Researcher: The target is bacterial integration host factor subunit alpha: MTKAEIIEGIYEKVGFSKKESAEIVELVFDTVKETLERGEKIKISGFGNFIVREKKARLGRNPQTGEEIEISARRVLTFRPSQVLKAALNAGLEAAGDVAARADD

The starting design is an 86-residue minibinder: SEDEKQQKIVDRLLRLYSILVSPIFKKLAKFPGMTKKKLKIVMRIVQEFLAESLIKKGKSLGLSEKHIEELEDAFENMKEAFDKLQ

Predicted starting complex, target first:
Amino acid sequence: MTKAEIIEGIYEKVGFSKKESAEIVELVFDTVKETLERGEKIKISGFGNFIVREKKARLGRNPQTGEEIEISARRVLTFRPSQVLKAALNAGLEAAGDVAARADD
Amino acid sequence: SEDEKQQKIVDRLLRLYSILVSPIFKKLAKFPGMTKKKLKIVMRIVQEFLAESLIKKGKSLGLSEKHIEELEDAFENMKEAFDKLQ
């Protein structure tokens, strides 16, 4: 996927102007560059985590031949968003929308 | 152990994905005119690009097809979890 394809996808699917879509993509690329220049010093706590689950090897059956086959063990990784990430998503919308009504608890 | 070496590469690529996605999300959430619905779509597109780039990196580092599939599944699961945020 090229930079131009990303810009076009945002323009077509999201409804920003072409200028805005290009600005979004430039912001993305600048952020990638800044993050890589700092290396892995950034903590990712407060975003979420991957949860590793291993599915054990088991015997299955080939439905076409009836032969037993081994369904191999594999890692299944799921992402669990943090409450901080969920709050940041909603707070960003509130800041943009000038919404002041927020529960204080 | 070759499997342990490949697992370490997988784990580093997953970490790299996460440390890239988080600051991108935070900056895009502040972009003028960004709504929750728009942000989810933009972040899906960005994550597809990042996942594609990191899969290519994993292949260039010699990951087996098994470990490439693990990466692909992990990236897709993260994109799906993000799409479901309330």
């Amino acid at each position: 996927m090229t930079k131009a394809e990303i810009i076009e996808g945002i323009y077509e699917k999201v409804g920003f102007s072409k200028k805005e879509s290009a600005e979004i993509v430039e912001l993305v690329f600048d952020t990638v560059k800044e993050t890589l220049e700092r290396g892995e010093k950034i903590k990712i706590s407060g975003f979420g985590n991957f949860i590793v689950r291993e599915k054990k090897a088991r015997l299955g059956r080939n439905p076409q031949t009836g032969e037993e086959i081994e369904i191999s063990a594999r890692r299944v990784l799921t992402f669990r968003p943090s409450q901080v990430l969920k709050a940041a998503l909603n707070a960003g919308l509130e800041a943009a929308g000038d919404v002041a009504a927020r529960a204080d608890d | 152990s070759e499997d342990e070496k490949q697992q370490k590469i997988v784990d580093r690529l997953l970490r790299l994905y996460s440390i890239l996605v988080s600051p991108i999300f935070k900056k895009l959430a502040k972009f003028p005119g960004m709504t929750k619905k728009k942000l989810k779509i933009v972040m899906r597109i960005v994550q597809e690009f990042l996942a594609e780039s990191l899969i290519k990196k994993g292949k260039s580092l010699g990951l087996s097809e098994k470990h490439i599939e693990e990466l692909e599944d992990a990236f897709e699961n993260m994109k799906e979890a993000f799409d479901k945020l309330q």

Where do they meet?

Modeller: The binder's first two helices and their connecting loop cover a largely hydrophobic target surface, including Ile6, Ile10, Val14, Phe16, Ile24, Val28 and Phe29. Its third helix reaches the target's Leu77 and Phe79. All structures and outcomes here are computed, not measured, and real binding may differ.

Researcher: How would you describe the impact of F31R, A74Y and M78Y?

Modeller: Strongly negative, most likely. The binder's loop residue Phe31 lies against the target's Phe16, Glu20, Glu23 and Ile24. Arginine forms a salt bridge with Glu23 but abandons Phe16 and Glu20. Neither tyrosine keeps its predecessor's contacts and the binder moves, so the blame may be shared.

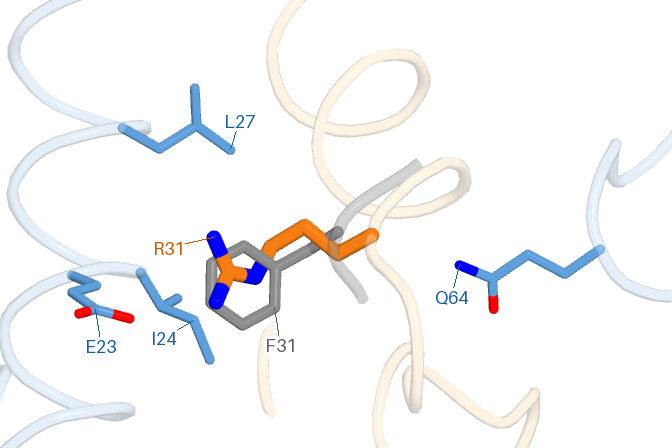
F31R near target Glu23, Ile24 and Leu27, with the old side chain gray, the new one orange and target residues blue. Throughout, dashed lines are the polar contacts of just the one model drawn; the description keeps to bonds found in a majority of the models.

Researcher: Do L14I, L50A and L85V weaken the interaction?

Modeller: Yes, the prediction is weaker. Binder Ile14 keeps leucine's partners, but Ala50 gives up a faint touch on target Val32, and Val85 no longer reaches the target's Leu85. Smaller side chains may leave looser packing.

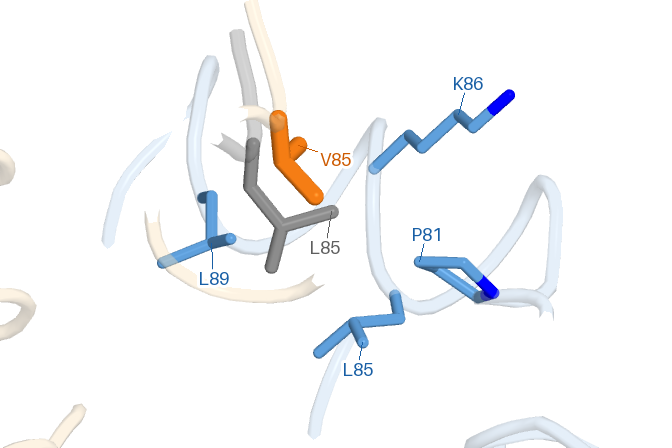
L85V beside target Pro81, Leu85, Lys86 and Leu89.

Researcher: What's the verdict on L28K, F31W and E52Y?

Modeller: Very unfavourable, with much weaker predicted binding and no reliable placement. In the parent sequence, Leu28 rests on target Leu27 and Val28, Phe31 fills its patch, and Glu52 hydrogen-bonds to the backbone of target Met1. Burying lysine's charge could be costly, as could the added bulk elsewhere.

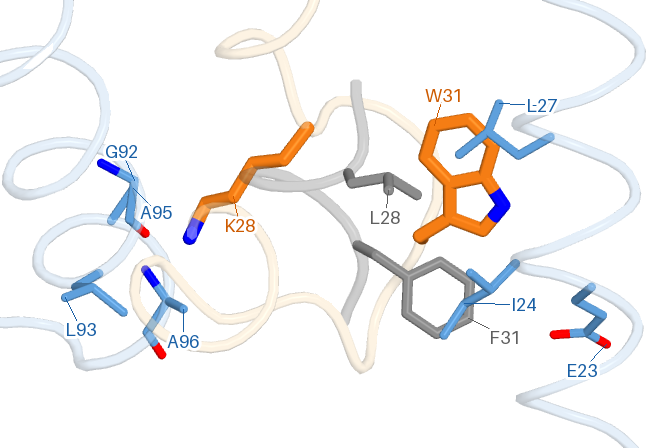
F31W and L28K overlaid on the earlier pose, with target Glu23, Ile24 and Leu27.

Researcher: What impact do Q7E, L20I and E48D have?

Modeller: Negligible, most likely. Binder Glu7 still hydrogen-bonds to target Arg75, and Asp48 loses only a marginal contact. Ile20 keeps target Thr35 but releases Val32 and Leu36, apparently a tolerable loss here. The parent sequence stays.

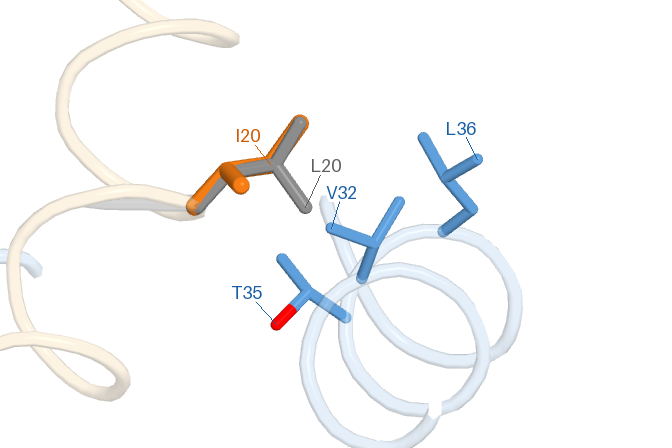
L20I with target Val32, Thr35 and Leu36.

Researcher: Do K40M, F49I and A81E loosen the complex?

Modeller: Yes, they are expected to. Phe49, on the binder's second helix, spans target Met1, Ile6 and Phe29, whereas isoleucine reaches only Ile6. Glu81 also largely loses alanine's contact with target Phe79. Either could matter more than position 40, which hardly meets the target.

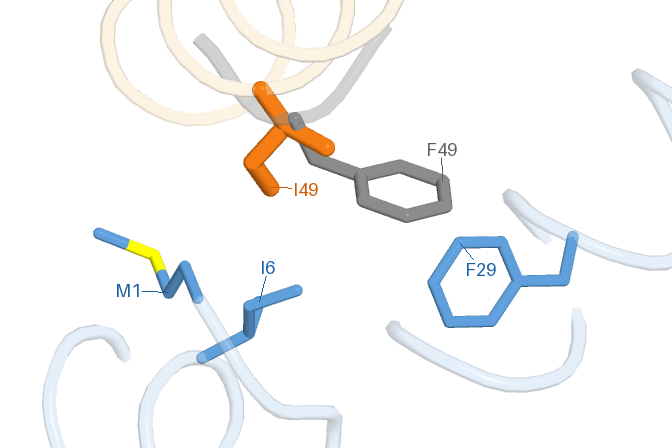
F49I with target Met1, Ile6 and Phe29.

Researcher: And the verdict on K38R, L61E and A74K?

Modeller: Favourable: predicted binding improves, and this becomes the parent sequence. Binder Arg38 lies along target Val14 and Phe16 as lysine does, while Glu61 and Lys74 make no lasting contact. The binder resettles, bringing its Met34 onto target Ile24 and letting go of target Arg75 and Leu77. The contacts don't single out a cause.

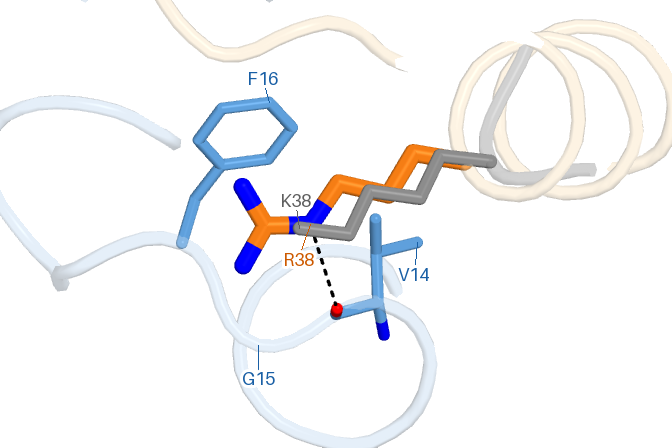
K38R with target Val14, Gly15 and Phe16, the old binder overlaid on the new pose.

Researcher: How would you describe the effect of L16I, R38M and F49I?

Modeller: Severely negative, most likely, and the binder's position becomes uncertain. Leu16 only grazes target Leu36, but the other mutations remove the charge beside target Val14 and Phe16 and the ring against target Phe29. Either might contribute.

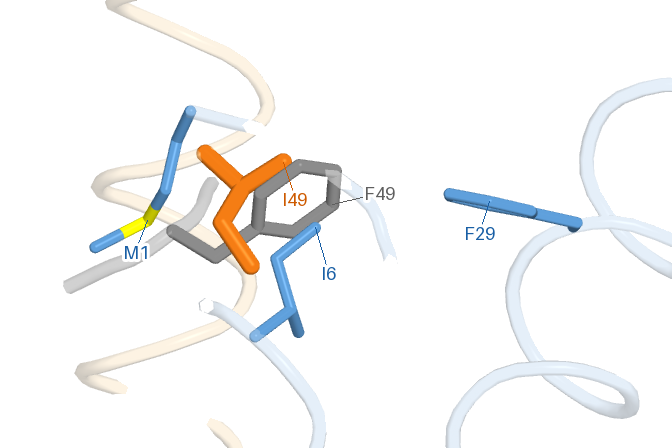
F49I beside target Met1, Ile6 and Phe29.

Researcher: Do K27Q, F49L and Q86N weaken binding?

Modeller: Yes, in the prediction, and the binder sits differently. Gln27, on the first helix, touches target Thr31 but cannot keep lysine's salt bridge to target Glu34. Leu49, like isoleucine, holds target Ile6 and misses Phe29, suggesting that an aromatic ring fits better. Position 86 has little contact to lose.

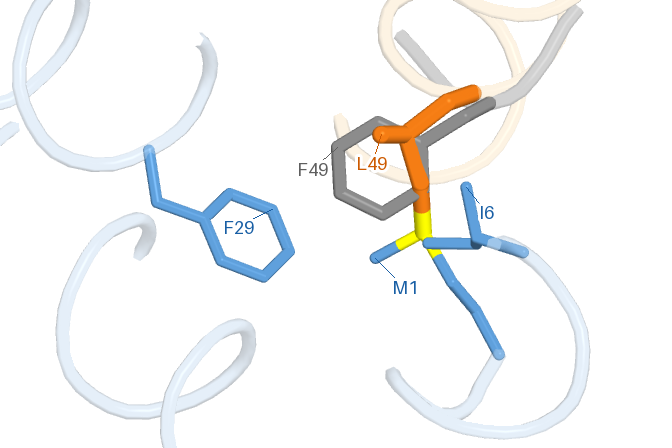
F49L with target Met1, Ile6 and Phe29, the old binder overlaid on the new pose.

Researcher: What's the verdict on L28Q, T35D and F49K?

Modeller: Highly unfavourable, with far weaker modelled binding and no dependable pose. Binder Thr35 has no regular partner, but Leu28 and Phe49 both face hydrophobic target side chains, which probably cannot repay the cost of stripping water from glutamine or lysine.

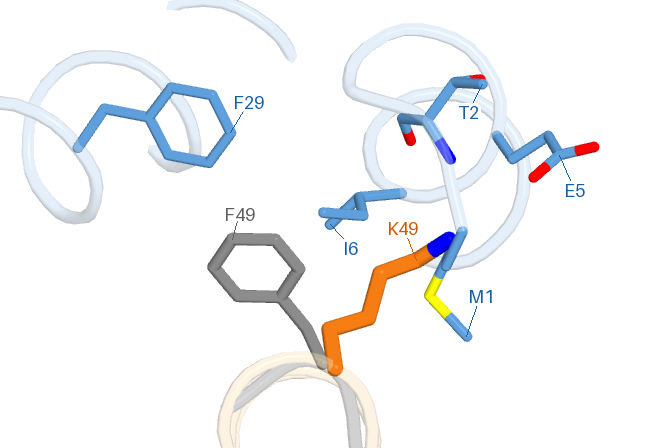
F49K overlaid on the earlier pose, near target Met1, Ile6 and Phe29.

Researcher: What is the impact of K5I, Q7E and R38K?

Modeller: Negligible, most likely, despite some repositioning, so none is kept. Binder positions 5 and 7 are off the interface, and Lys38 covers target Val14 and Phe16 as arginine does. Either long, basic side chain seems adequate, which argues against crediting K38R alone for the earlier gain.

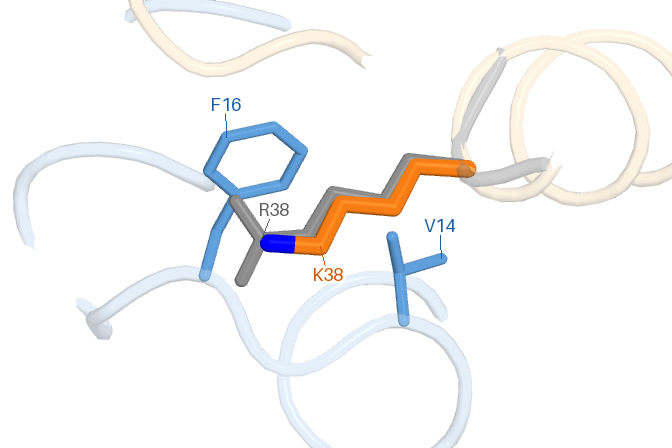
R38K with target Val14 and Phe16, the old binder overlaid on the new pose.

Researcher: Do R15Y, I19V and L20A weaken the interaction?

Modeller: Yes, weaker binding is predicted. Binder Tyr15 only brushes target Ile42. Val19 and Ala20 both retain target Thr35, but Ala20 loses Val32, and the binder's Met34 slips off target Ile24. Since L20I also loses Val32 without evident harm, the overall loss of hydrophobic bulk may matter more.

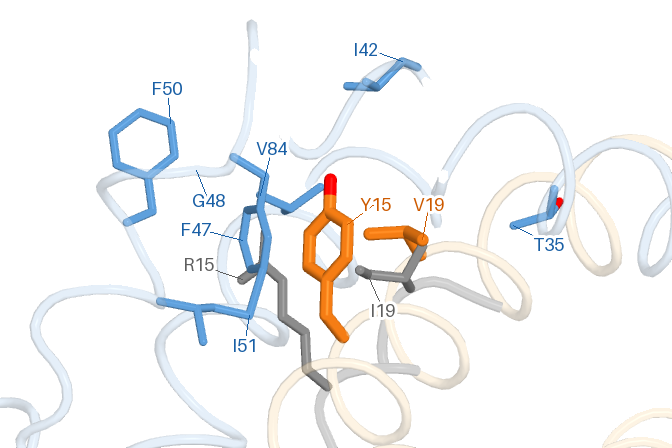
R15Y and I19V with target residues including Thr35 and Ile42.

Researcher: Your verdict on K26D, A29S and L85F?

Modeller: Neutral. Predicted binding is essentially unchanged, and the parent sequence stands. Binder positions 26 and 29 don't engage the target, and Phe85 drops leucine's contact with target Leu89. A shift adds contacts elsewhere, including a hydrogen bond from binder Arg38 to the backbone of target Gly15, perhaps compensating.

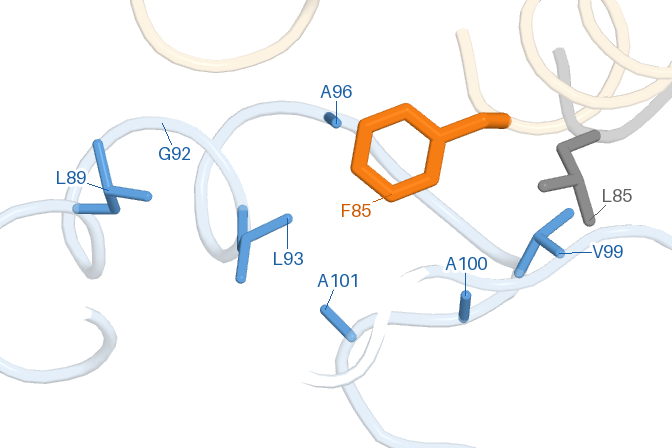
L85F with target Leu89, Gly92 and Leu93.

Researcher: How would you describe the impact of L20M, K26E and F31I?

Modeller: Strongly negative, most likely. Binder Met20 trades target Thr35 for Leu36, and Glu26 stays clear. Ile31 leaves the target's Phe16, Glu20, Glu23 and Ile24 entirely, reaching only Leu27. That is my main suspect, as hydrophobicity alone may not replace phenylalanine's flat shape.

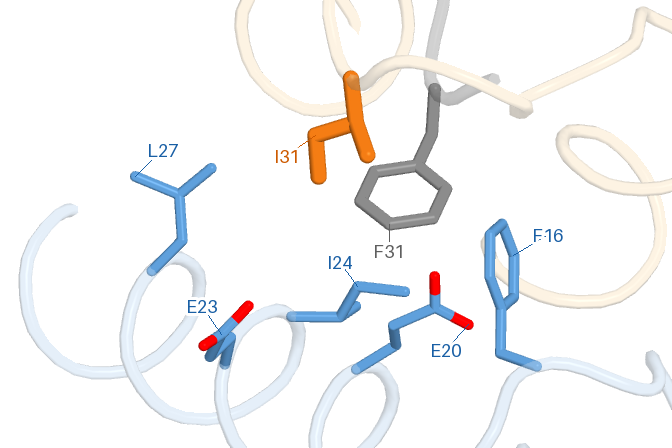
F31I with target Phe16, Glu20, Glu23, Ile24 and Leu27.

Researcher: Do I19V, V46P, F49L and E52S weaken binding?

Modeller: Yes, greatly, in the prediction, and no convincing arrangement emerges. Binder Val46 normally meets target Val28, and proline, lacking a backbone NH, probably disrupts the second helix. That helix also loses Phe49's ring and the glutamate bonded to target Met1, while I19V trims a side chain against target Thr35.

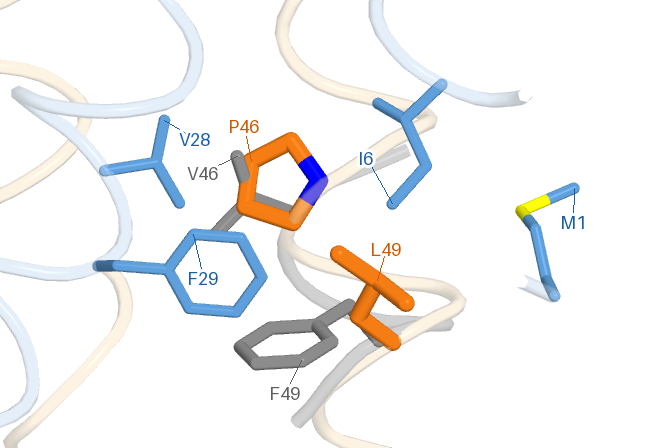
F49L and V46P with target Met1, Ile6, Val28 and Phe29.

Researcher: What's the verdict on I24L, K26N, K57M and L85N?

Modeller: Favourable: binding is expected to improve, making this the parent sequence. Binder Leu24 keeps target Val28 and Thr31 and adds Val32, while Asn26, Met57 and Asn85 have no persistent partners. As the binder adjusts, its Lys27 gains target Thr31 and its Ile19 leaves Thr35. Fuller packing could help, but no mutation is isolated.

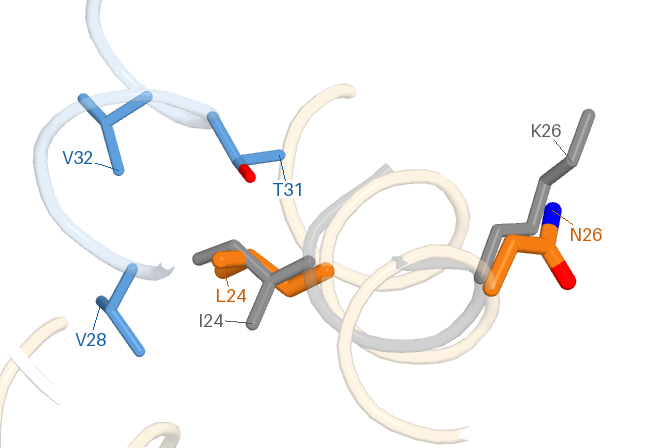
I24L and K26N with target Val28, Thr31 and Val32, the old binder overlaid on the new pose.

Researcher: What impact do P23N, L24I and I55T have?

Modeller: Positive, most likely, and they are carried forward. Binder Pro23 only skims target Thr31 and Thr35, whereas asparagine hydrogen-bonds to Thr35. Removing proline may also ease the first helix. Thr55 makes no contact, and binder Leu16 settles against target Leu36. Restoring Ile24 forfeits target Val32, so that contact looks dispensable.

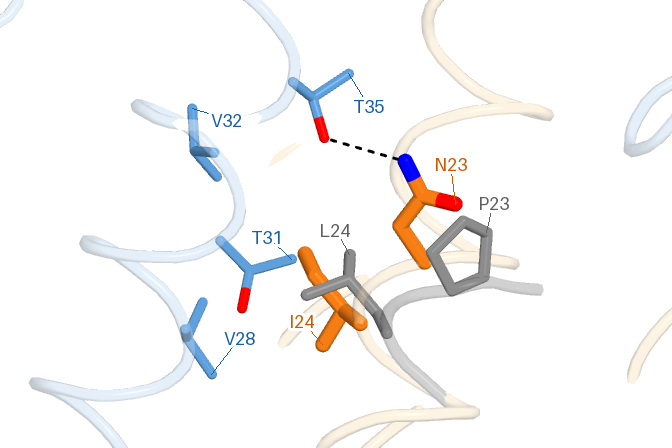
L24I and P23N with target Val28, Thr31, Val32 and Thr35, the old binder overlaid on the new pose.

Researcher: Which design is best overall?

Modeller: That one, predicted to bind far better than the start, with a confidently modelled interface. It carries P23N, K26N, K38R, I55T, K57M, L61E, A74K and L85N, and its Met57 now lies against target Phe47, Phe79 and Leu85.

Its sequence is: SEDEKQQKIVDRLLRLYSILVSNIFNKLAKFPGMTKKRLKIVMRIVQEFLAESLTKMGKSEGLSEKHIEELEDKFENMKEAFDKNQ

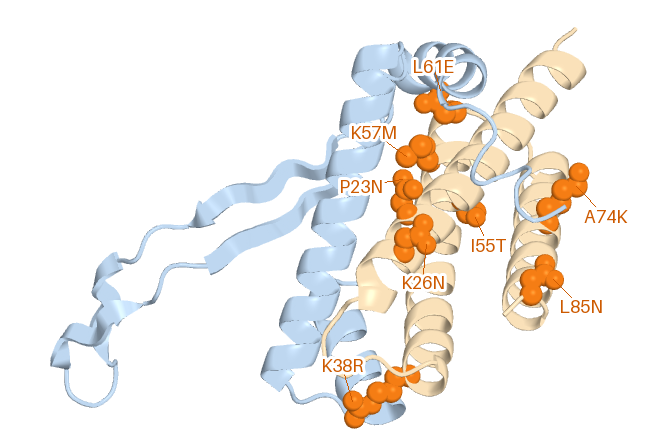
The final complex, target pale blue and binder pale orange, with side chains differing from the start as orange spheres.

Researcher: So what does this target want from a binder?

Modeller: The predictions favour phenylalanine at binder position 31, against target Phe16 and Ile24, and at 49, against target Ile6 and Phe29. Every trial replacing either fares worse, though always alongside other mutations. Between them, they favour aliphatic side chains at binder positions 20, 24, 28 and 46, covering the target from Ile24 to Thr35.

Around that core, the preferred designs have a long basic residue at binder position 38, Lys27 paired with target Glu34, Asn23 bonded to target Thr35, and Glu52 bonded to the backbone of target Met1. The starting contacts with target Arg75 and Leu77 appear expendable. The predictions discourage polar residues at binder positions 28 and 49, shrinking several hydrophobic side chains together, and proline within the second helix.